# Side-chain changes in a nanobody designed against a response regulator

The target is a response regulator transcription factor from Chloroflexota, possibly a single domain of it.

Target sequence: MYFSKTSREPFRILIVDDSPSVRESLGWLLQAEAGLTVAGDAANGADAISQVSKLKPDVVILDIELPDTDGFTVTRQLKALSNPPLVVLLSIHSDTLSKQRATEAGCDAFVEKGLGWPKLLSTLKKILTDSNQISNN

Starting nanobody, numbered sequentially along the chain: EVQLVESGGGLVQAGGSLRLFCAASGFTFSDYNIAWLRQAPGKRREWVALIDTDGDTYYADSVKDRFTISRDNAKNTVSLQMNSLKPEDTAIYFCAREDGLKLSLWGQGTQVTVSS

Co-folded model of the target and the binder:
């Protein structure tokens, strides 16, 4: 299974996490997938908002814990845009309350960090496939 | 203490095969997702293959159907069988432990050179 808007237009991803090592690792993991590319990264919520406006990514992978705000707040701000990106929230924990807050904020998916790359990749494939089908109809 | 050591690299002609190994000491591979990554001259490092804790395998599109990642629990090793090698596969190959979307604990890498 592969990602595609078209064969020549990869989906553009913004990575938002305050850990440089997580941003670097996700960069390596995402850049290797056909149909995906990393458009940029951000270390905090304010920079994430600015980068979305500048880069207009298709997907924002967003950590819930940020130094200036939380990922739920950033999600609500991004979803209020006229052409909002898809938002995948990342959490160290997958408790019911965090999942509820993610849904209420309007995220497109919620992924527990501890489940690793295979879970994030399968989630990305699913939300991009679903979004592409809805757009085509 | 906790270490990863890659081996098995070398010079091979295009169309050939090579098998890489990653040996762990100080921890058990079956408890972690283990990834192979590579870095070609002048390129960014990219992931190649991953085996998860359930034993399921995942591959980058560029190597799918040519490379096979596997685990040998008795030897506490992970291997990468590389078939139908192309000059584009020339790179330093690294194994890494994947922990919560963070690729940590690296070996020094093993050079694979594919000549035409």
């Amino acid at each position: 299974m592969y990602f595609s808007k078209t064969s020549r237009e990869p989906f553009r991803i913004l990575i938002v996490d305050d850990s440089p090592s997580v941003r670097e690792s996700l960069g390596w993991l995402l850049q290797a997938e056909a149909g995906l590319t990393v458009a940029g990264d951000a270390a905090n919520g304010a920079d994430a908002i600015s980068q979305v406006s500048k880069l207009k990514p298709d997907v924002v992978i967003l950590d819930i814990e940020l130094p200036d705000t939380d990922g739920f707040t950033v999600t609500r701000q991004l979803k209020a845009l006229s052409n909002p990106p898809l938002v995948v929230l990342l959490s160290i924990h997958s408790d019911t309350l965090s999942k509820q807050r993610a849904t209420e904020a309007g995220c497109d998916a919620f992924v527990e960090k501890g489940l690793g790359w295979p879970k994030l990749l399968s989630t990305l494939k699913k939300i991009l496939t679903d979004s592409n089908q809805i757009s085509n109809n | 203490e906790v270490q990863l050591v890659e081996s098995g690299g070398g010079l091979v002609q295009a169309g050939g095969s090579l098998r890489l190994f990653c040996a762990a000491s100080g921890f058990t591979f079956s408890d972690y997702n283990i990834a192979w990554l590579r870095q070609a001259p002048g390129k960014r490092r990219e992931w190649v293959a991953l085996i998860d804790t359930d034993g399921d395998t995942y591959y980058a599109d560029s190597v799918k159907d040519r490379f096979t990642i596997s685990r040998d629990n008795a030897k506490n090793t992970v291997s990468l069988q590389m078939n139908s090698l192309k000059p584009e596969d020339t790179a330093i190959y690294f194994c890494a432990r994947e922990d919560g979307l963070k690729l940590s604990l690296w070996g020094q890498g093993t050079q694979v050179t594919v000549s035409s």

Every structure and effect on binding described here comes from a prediction model and is at best a reasonable guess, since nothing has been measured.

## 1. Leu101His

Leu101His, in the nanobody's CDR3, is predicted to be severely damaging. In the starting design, Leu101 sits in a largely hydrophobic pocket formed by the target's Leu26, Leu90, Lys113, Gly116, Trp117 and Leu120. The mutant has no reliable predicted placement, so its contacts cannot be read. A polar, rigid imidazole ring is probably a poor substitute for leucine in such surroundings. The starting sequence remains the working design.

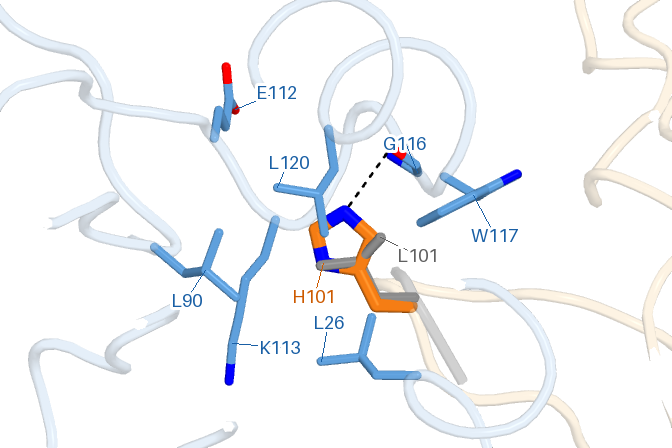
Leu101His, with the old side chain in gray, the new one in orange, and target residues including Leu26, Leu90, Trp117 and Leu120 in blue. Only one of the repeated predictions is pictured each time, with dashes for its possible hydrogen bonds; a bond that most other predictions lack is treated as absent in the text.

## 2. Lys102Tyr

With Lys102Tyr, one position further along CDR3, the nanobody is predicted to bind far worse. Lysine lies against the target's helical Ser21, and tyrosine touches both Ser21 and Val22. Elsewhere, however, the binder's Leu37, Trp47 and Leu50 lose contact with the target's Trp28, Ala32 and Trp117, respectively. Accommodating the ring may shift the whole nanobody, costing more than the local gain is worth. The change is discarded.

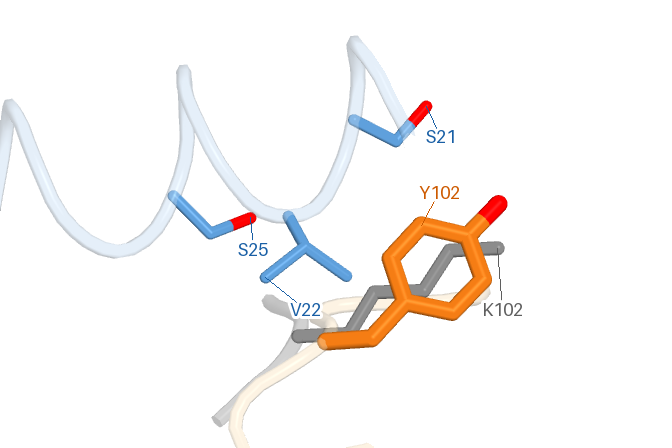
Lys102Tyr beside the target's Ser21, Val22 and Ser25.

## 3. Lys102Phe

Lys102Phe is also computed to be highly unfavorable. Where lysine rested against the target's Ser21, there is now no trustworthy model of the interface to inspect. Phenylalanine is tyrosine without the hydroxyl, so the two results together suggest that an aromatic ring is ill-suited to this spot. Lys102 stays.

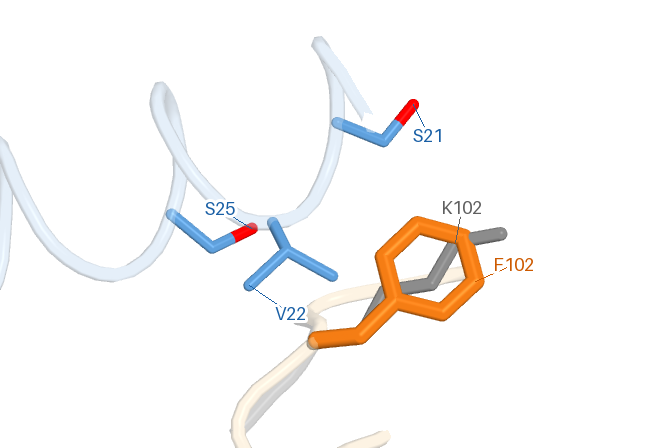
Lys102Phe with target residues Ser21, Val22 and Ser25.

## 4. Leu101Arg

Leu101Arg is predicted to destabilize the complex severely, and the mutant cannot be placed on the target with confidence. Arginine would bring a long, charged side chain into the space that leucine fills among the target's Leu26, Leu90 and Leu120, close to the positively charged Lys113. Burying a charge without a good partner is costly, which may explain the result. Leucine is retained.

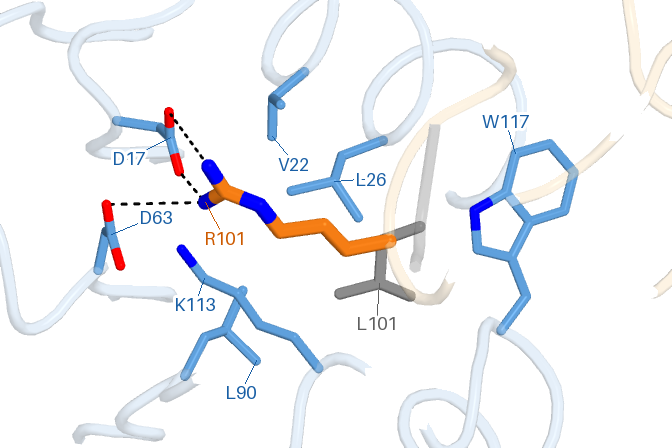
Leu101Arg among target residues including Leu26, Asp63, Leu90, Lys113 and Trp117.

## 5. Lys102Leu

The Lys102Leu mutant is predicted to bind worse, though by less than the aromatic mutants at this position. Leucine touches the target's Ser21 just as lysine does, so the contacts do not explain the decline. One possibility is that a purely hydrocarbon side chain gains little beside a polar serine. The working design is unchanged.

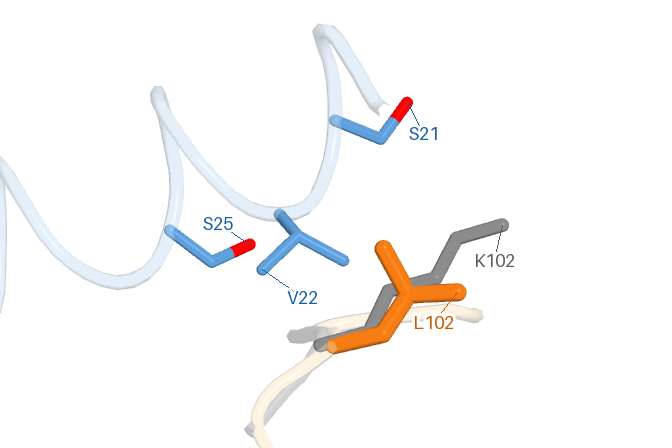
Lys102Leu near the target's Ser21, Val22 and Ser25.

## 6. Gly100Ser

Gly100Ser, in CDR3, is predicted to be advantageous. Glycine only grazes the target's Lys113 and Gly114, whereas serine makes proper contact with Lys113. The binder's framework residue Trp47 also gains a backbone-to-backbone hydrogen bond with the target's Trp28, although the binder's Leu103 loses contact with that tryptophan.

Serine adds a little surface and restricts the backbone more than glycine does, which may help settle the loop next to Leu101. This mutant becomes the working design.

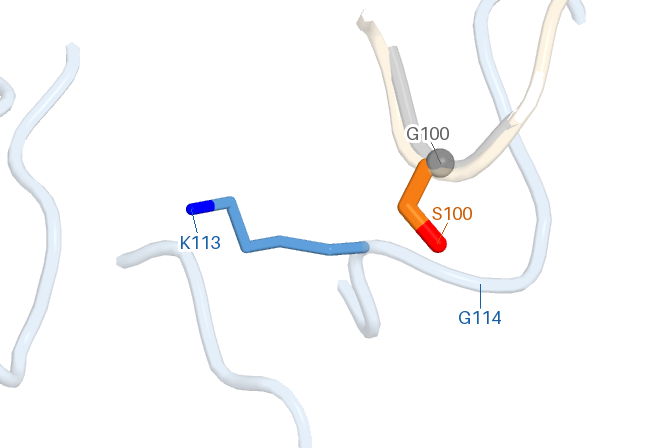
Gly100Ser beside the target's Lys113 and Gly114.

## 7. Leu50Phe/Leu101Tyr/Leu103Ile

The triple mutant Leu50Phe/Leu101Tyr/Leu103Ile is predicted to bind far worse than the working design. In CDR2, Phe50 keeps leucine's contacts with the target's Trp117 and Pro118. Tyr101 occupies the pocket, additionally reaching the target's Val22 and Lys113 and making a backbone hydrogen bond to Ser25. Ile103, however, only brushes the target's Ser25 and Trp28, where leucine had a backbone hydrogen bond to Ser25 and lay against Ser25 and Leu29.

The binder's Glu98 also loses its hydrogen bond to the backbone of the target's Trp117, and its Lys102 slides from Ser21 to Val22. CDR3 appears to have shifted, perhaps because of the larger tyrosine or the β-branched isoleucine. No single change can be blamed, and none is kept.

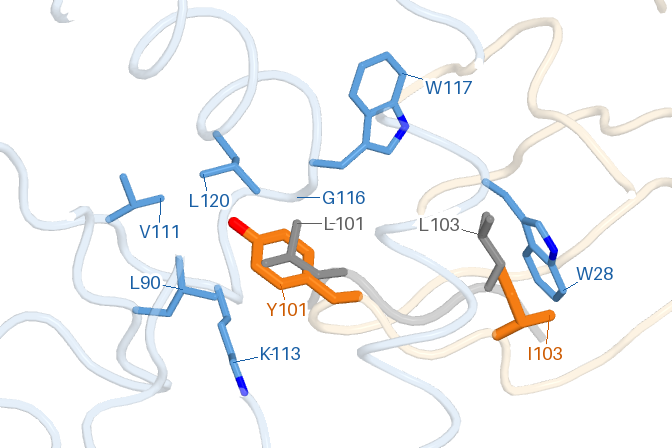
The Leu101Tyr and Leu103Ile changes with target residues including Trp28, Leu90, Lys113, Trp117 and Leu120.

## 8. Lys102Ser

Lys102Ser is computed to be unfavorable. Serine replaces lysine's packing against the target's Ser21 with a hydrogen bond, and the binder's Glu98 and Leu103 gain contact with the target's Trp117. In the framework, though, Trp47 loses its backbone hydrogen bond to the target's Trp28 and its contact with Glu33, while Asp61 parts from the target's Ala34. A new hydrogen bond from a short side chain apparently does not make up for these losses, so lysine stays.

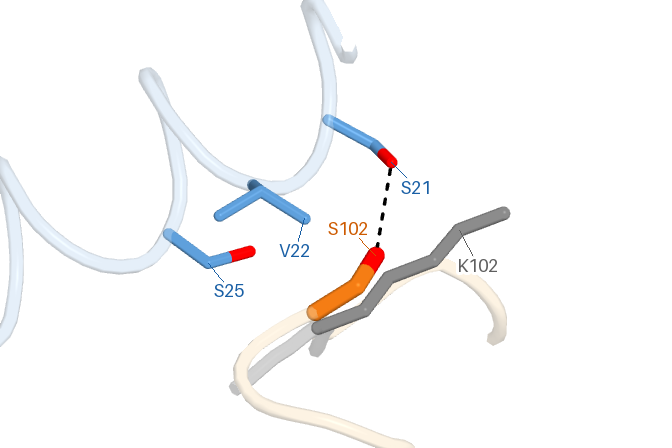
Lys102Ser with the target's Ser21, Val22 and Ser25.

## 9. Tyr58Met

Tyr58Met, in CDR2, is predicted to be tolerated, with essentially no net effect. Tyrosine rests on the target's Pro118, and the flexible methionine reaches Leu121 as well. The binder's Glu98, Lys102 and Leu103 pick up contacts with the target's Trp117, Val22 and Trp28, respectively. Against this, the binder's Trp47 loses its hydrogen bond to Trp28 and its contact with Glu33, and Leu103 no longer packs against Ser25. Gains and losses seem to cancel, and the working design keeps Tyr58.

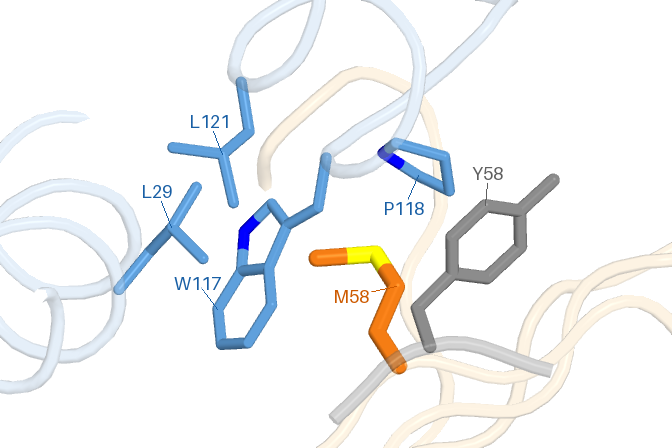
Tyr58Met near the target's Leu29, Trp117, Pro118 and Leu121.

## 10. Leu103Ala

Leu103Ala, in CDR3, is predicted to stabilize the complex. Leucine lies against the target's Ser25 and Leu29. Alanine instead touches Trp28 and Trp117, while preserving the backbone hydrogen bond to Ser25. The target's Trp117 also gains contacts with the binder's Leu37 and Glu98, and a hydrogen bond with the backbone of Leu101.

A plausible reading is that leucine was taking up room that Trp117 can use to nestle against the nanobody. Trimming a side chain can thus improve the packing of its neighbors. The working design now carries Ser100 and Ala103.

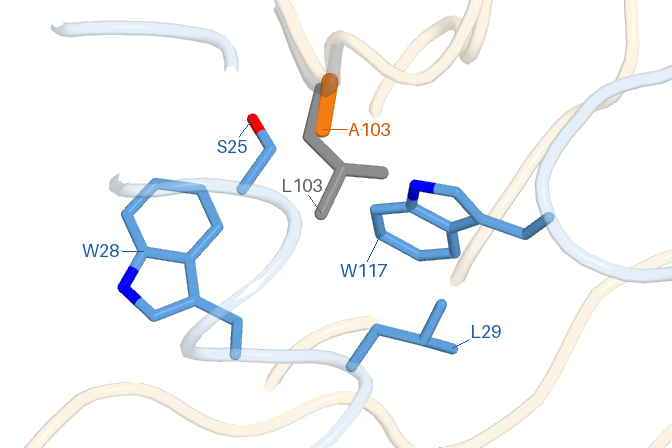
Leu103Ala among the target's Ser25, Trp28, Leu29 and Trp117.

## 11. Leu101Ile

With Leu101Ile, the nanobody is predicted to bind worse. Isoleucine keeps the backbone hydrogen bond to the target's Trp117 and much of the packing, but it loses Leu90 and Leu120 and touches Val22 instead. The two isomers are similarly hydrophobic, but isoleucine branches closer to the backbone and probably fills the far end of the pocket less well. Shape seems to matter here as well as polarity, and Leu101 stays.

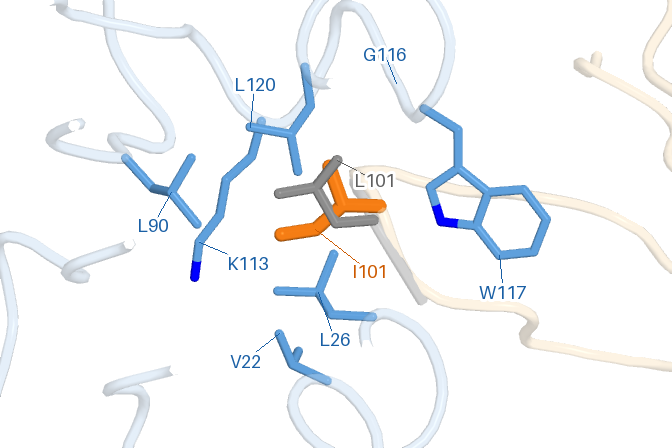
Leu101Ile with target residues including Val22, Leu26, Leu90, Trp117 and Leu120.

## 12. Ser100Trp/Leu101Met/Ala103Met

Together, Ser100Trp/Leu101Met/Ala103Met are predicted to be severely damaging. Trp100 extends beyond the target's Lys113 to Ile92 and Gly114. Met101 loses contact with the target's Leu90 and Trp117, along with the backbone hydrogen bond to Trp117. Met103 keeps its hydrogen bond to the target's Ser25, but trades contact with Trp117 for Ser25 and Leu29, much like the earlier leucine.

The binder's Leu37 and Leu50 also come away from Trp117. The loss of packing around this tryptophan is a likely cause, though it cannot be assigned to one change. All three are dropped.

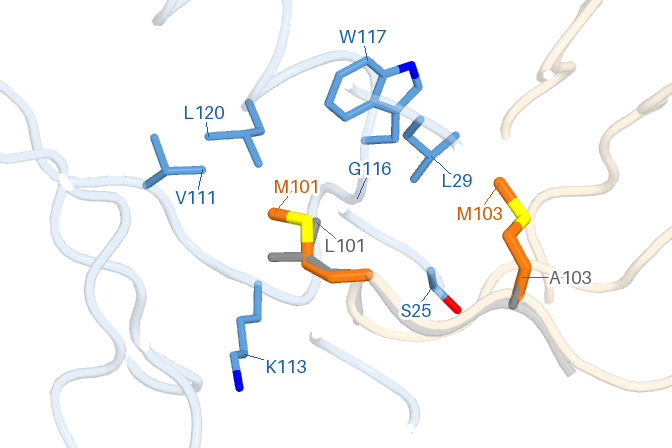
The Leu101Met and Ala103Met changes with target residues including Ser25, Leu29, Lys113, Trp117 and Leu120.

## 13. Glu98Gly/Lys102Phe/Ala103Leu

The combination Glu98Gly/Lys102Phe/Ala103Leu is computed to be highly unfavorable, and it yields no dependable arrangement of the two proteins. Glycine removes a CDR3 side chain that lies against the target's Gly116 and Trp117 and hydrogen-bonds to the Trp117 backbone. Phe102 was already predicted to be very harmful alone, and Leu103 reverses a favorable change. The result therefore says little about Glu98 by itself. The working design stands.

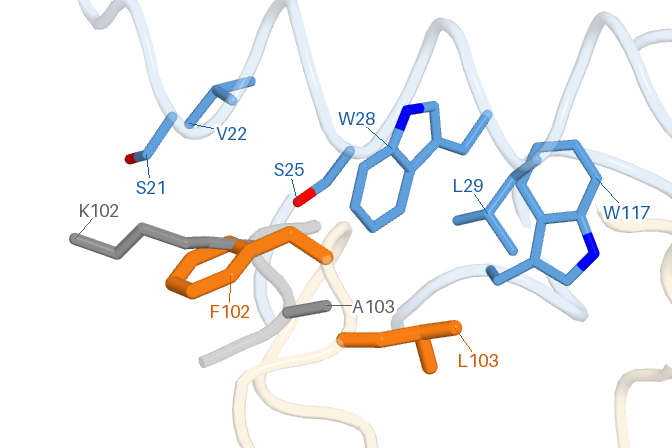
The Lys102Phe and Ala103Leu changes with target residues including Ser21, Ser25, Trp28 and Trp117.

## 14. Leu101Arg

Leu101Arg, now made alongside Ser100 and Ala103, is again predicted to destabilize the complex severely. No convincing bound structure emerges to replace the one in which leucine fills the pocket and bonds through its backbone to the target's Trp117. The same outcome in two backgrounds supports the inference that this pocket is inhospitable to arginine. Leucine remains.

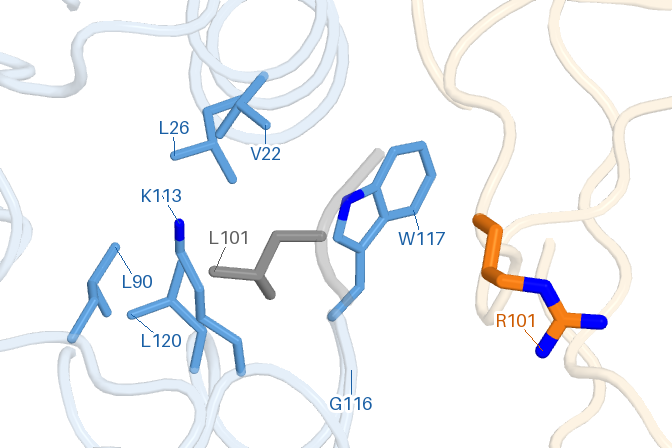
Leu101Arg, laid onto the working design's pose, with target residues including Leu26, Leu90, Lys113 and Trp117.

## 15. Tyr58Phe

Tyr58Phe is predicted to be about neutral. Phenylalanine rests on the target's Pro118 as tyrosine does, so the hydroxyl appears to contribute little. Taken with the methionine mutant, this suggests that a nonpolar surface against the proline is enough. Tyr58 stays in the working design.

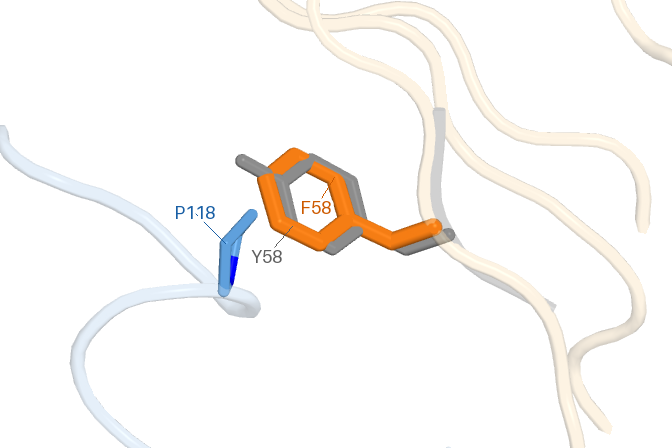
Tyr58Phe beside the target's Pro118.

## 16. Phe29Leu/Ser100Arg/Lys102Glu

The Phe29Leu/Ser100Arg/Lys102Glu mutant is predicted to bind better. The binder's position 29, in CDR1, has no consistent contact with the target before or after. Arg100 lies against the target's Lys113 as serine did, perhaps using its hydrocarbon stem while the like charges stay apart. Glu102 keeps lysine's packing against the target's Ser21 and adds a hydrogen bond to it.

Glutamate thus combines the packing seen with Leu102 and the hydrogen bond seen with Ser102, neither of which helped alone. That is an attractive explanation, but none of these three changes was tested separately, so the credit belongs to the set. All three are carried forward.

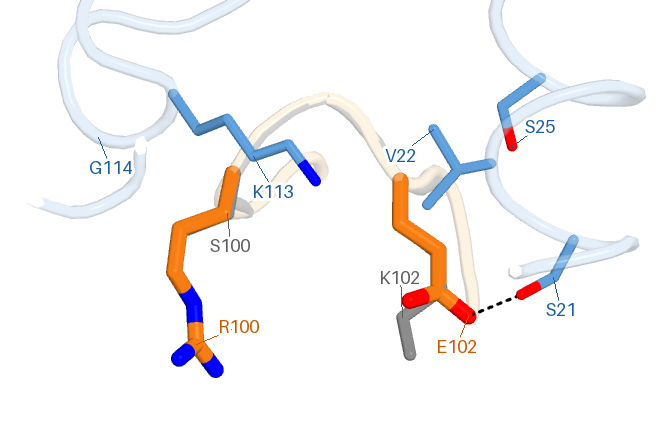
The Lys102Glu and Ser100Arg changes with the target's Ser21, Val22, Ser25, Lys113 and Gly114.

## What the predictions favor for this target

The last mutant is the best design overall. It differs from the start by Phe29Leu/Gly100Arg/Lys102Glu/Leu103Ala and is predicted to bind far better, with a confidently modelled interface.

Final sequence: EVQLVESGGGLVQAGGSLRLFCAASGFTLSDYNIAWLRQAPGKRREWVALIDTDGDTYYADSVKDRFTISRDNAKNTVSLQMNSLKPEDTAIYFCAREDRLEASLWGQGTQVTVSS

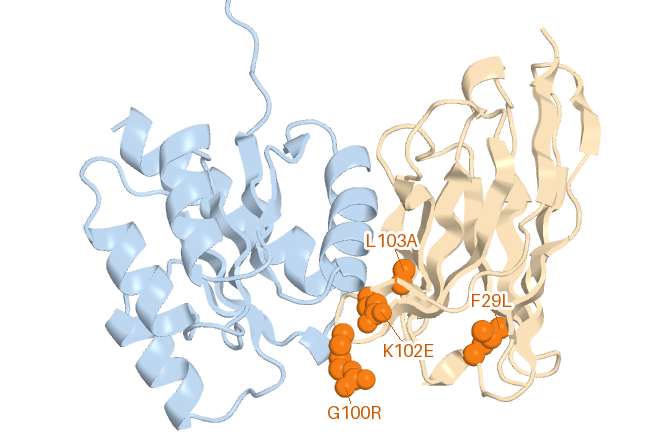
The whole final complex, with the target in pale blue, the binder in pale orange and the side chains that differ from the start as orange spheres.

The target offers a mostly helical surface with two prominent tryptophans, Trp28 and Trp117, and a hydrophobic pocket lined by Leu26, Leu90 and Leu120. The predictions favor leucine at binder position 101 to fill that pocket. At 103 they favor the small alanine, which keeps the backbone hydrogen bond to the target's Ser25 and seems to leave room for Trp117. Position 100 does better with serine than glycine against the target's Lys113, and also accommodates arginine. At 102, the best design has glutamate, long and polar enough both to touch the target's Ser21 and to hydrogen-bond to it, although its individual benefit is unproven.

Outside these positions, the binder's Leu37, Arg45, Trp47 and Trp106 engage the target's Trp28, while its Leu37, Trp47, Leu50 and Glu98 engage Trp117. These contacts look worth preserving, though none of these residues was changed alone. Binder position 58 is more permissive, with tyrosine, phenylalanine and methionine about equal against the target's Pro118.

The predictions argue against histidine, arginine and even isoleucine at 101, against aromatic rings and, less strongly, leucine or serine at 102, and against extra bulk at 103. They also warn against accepting a new local contact at the cost of the wider fit around the target's two tryptophans.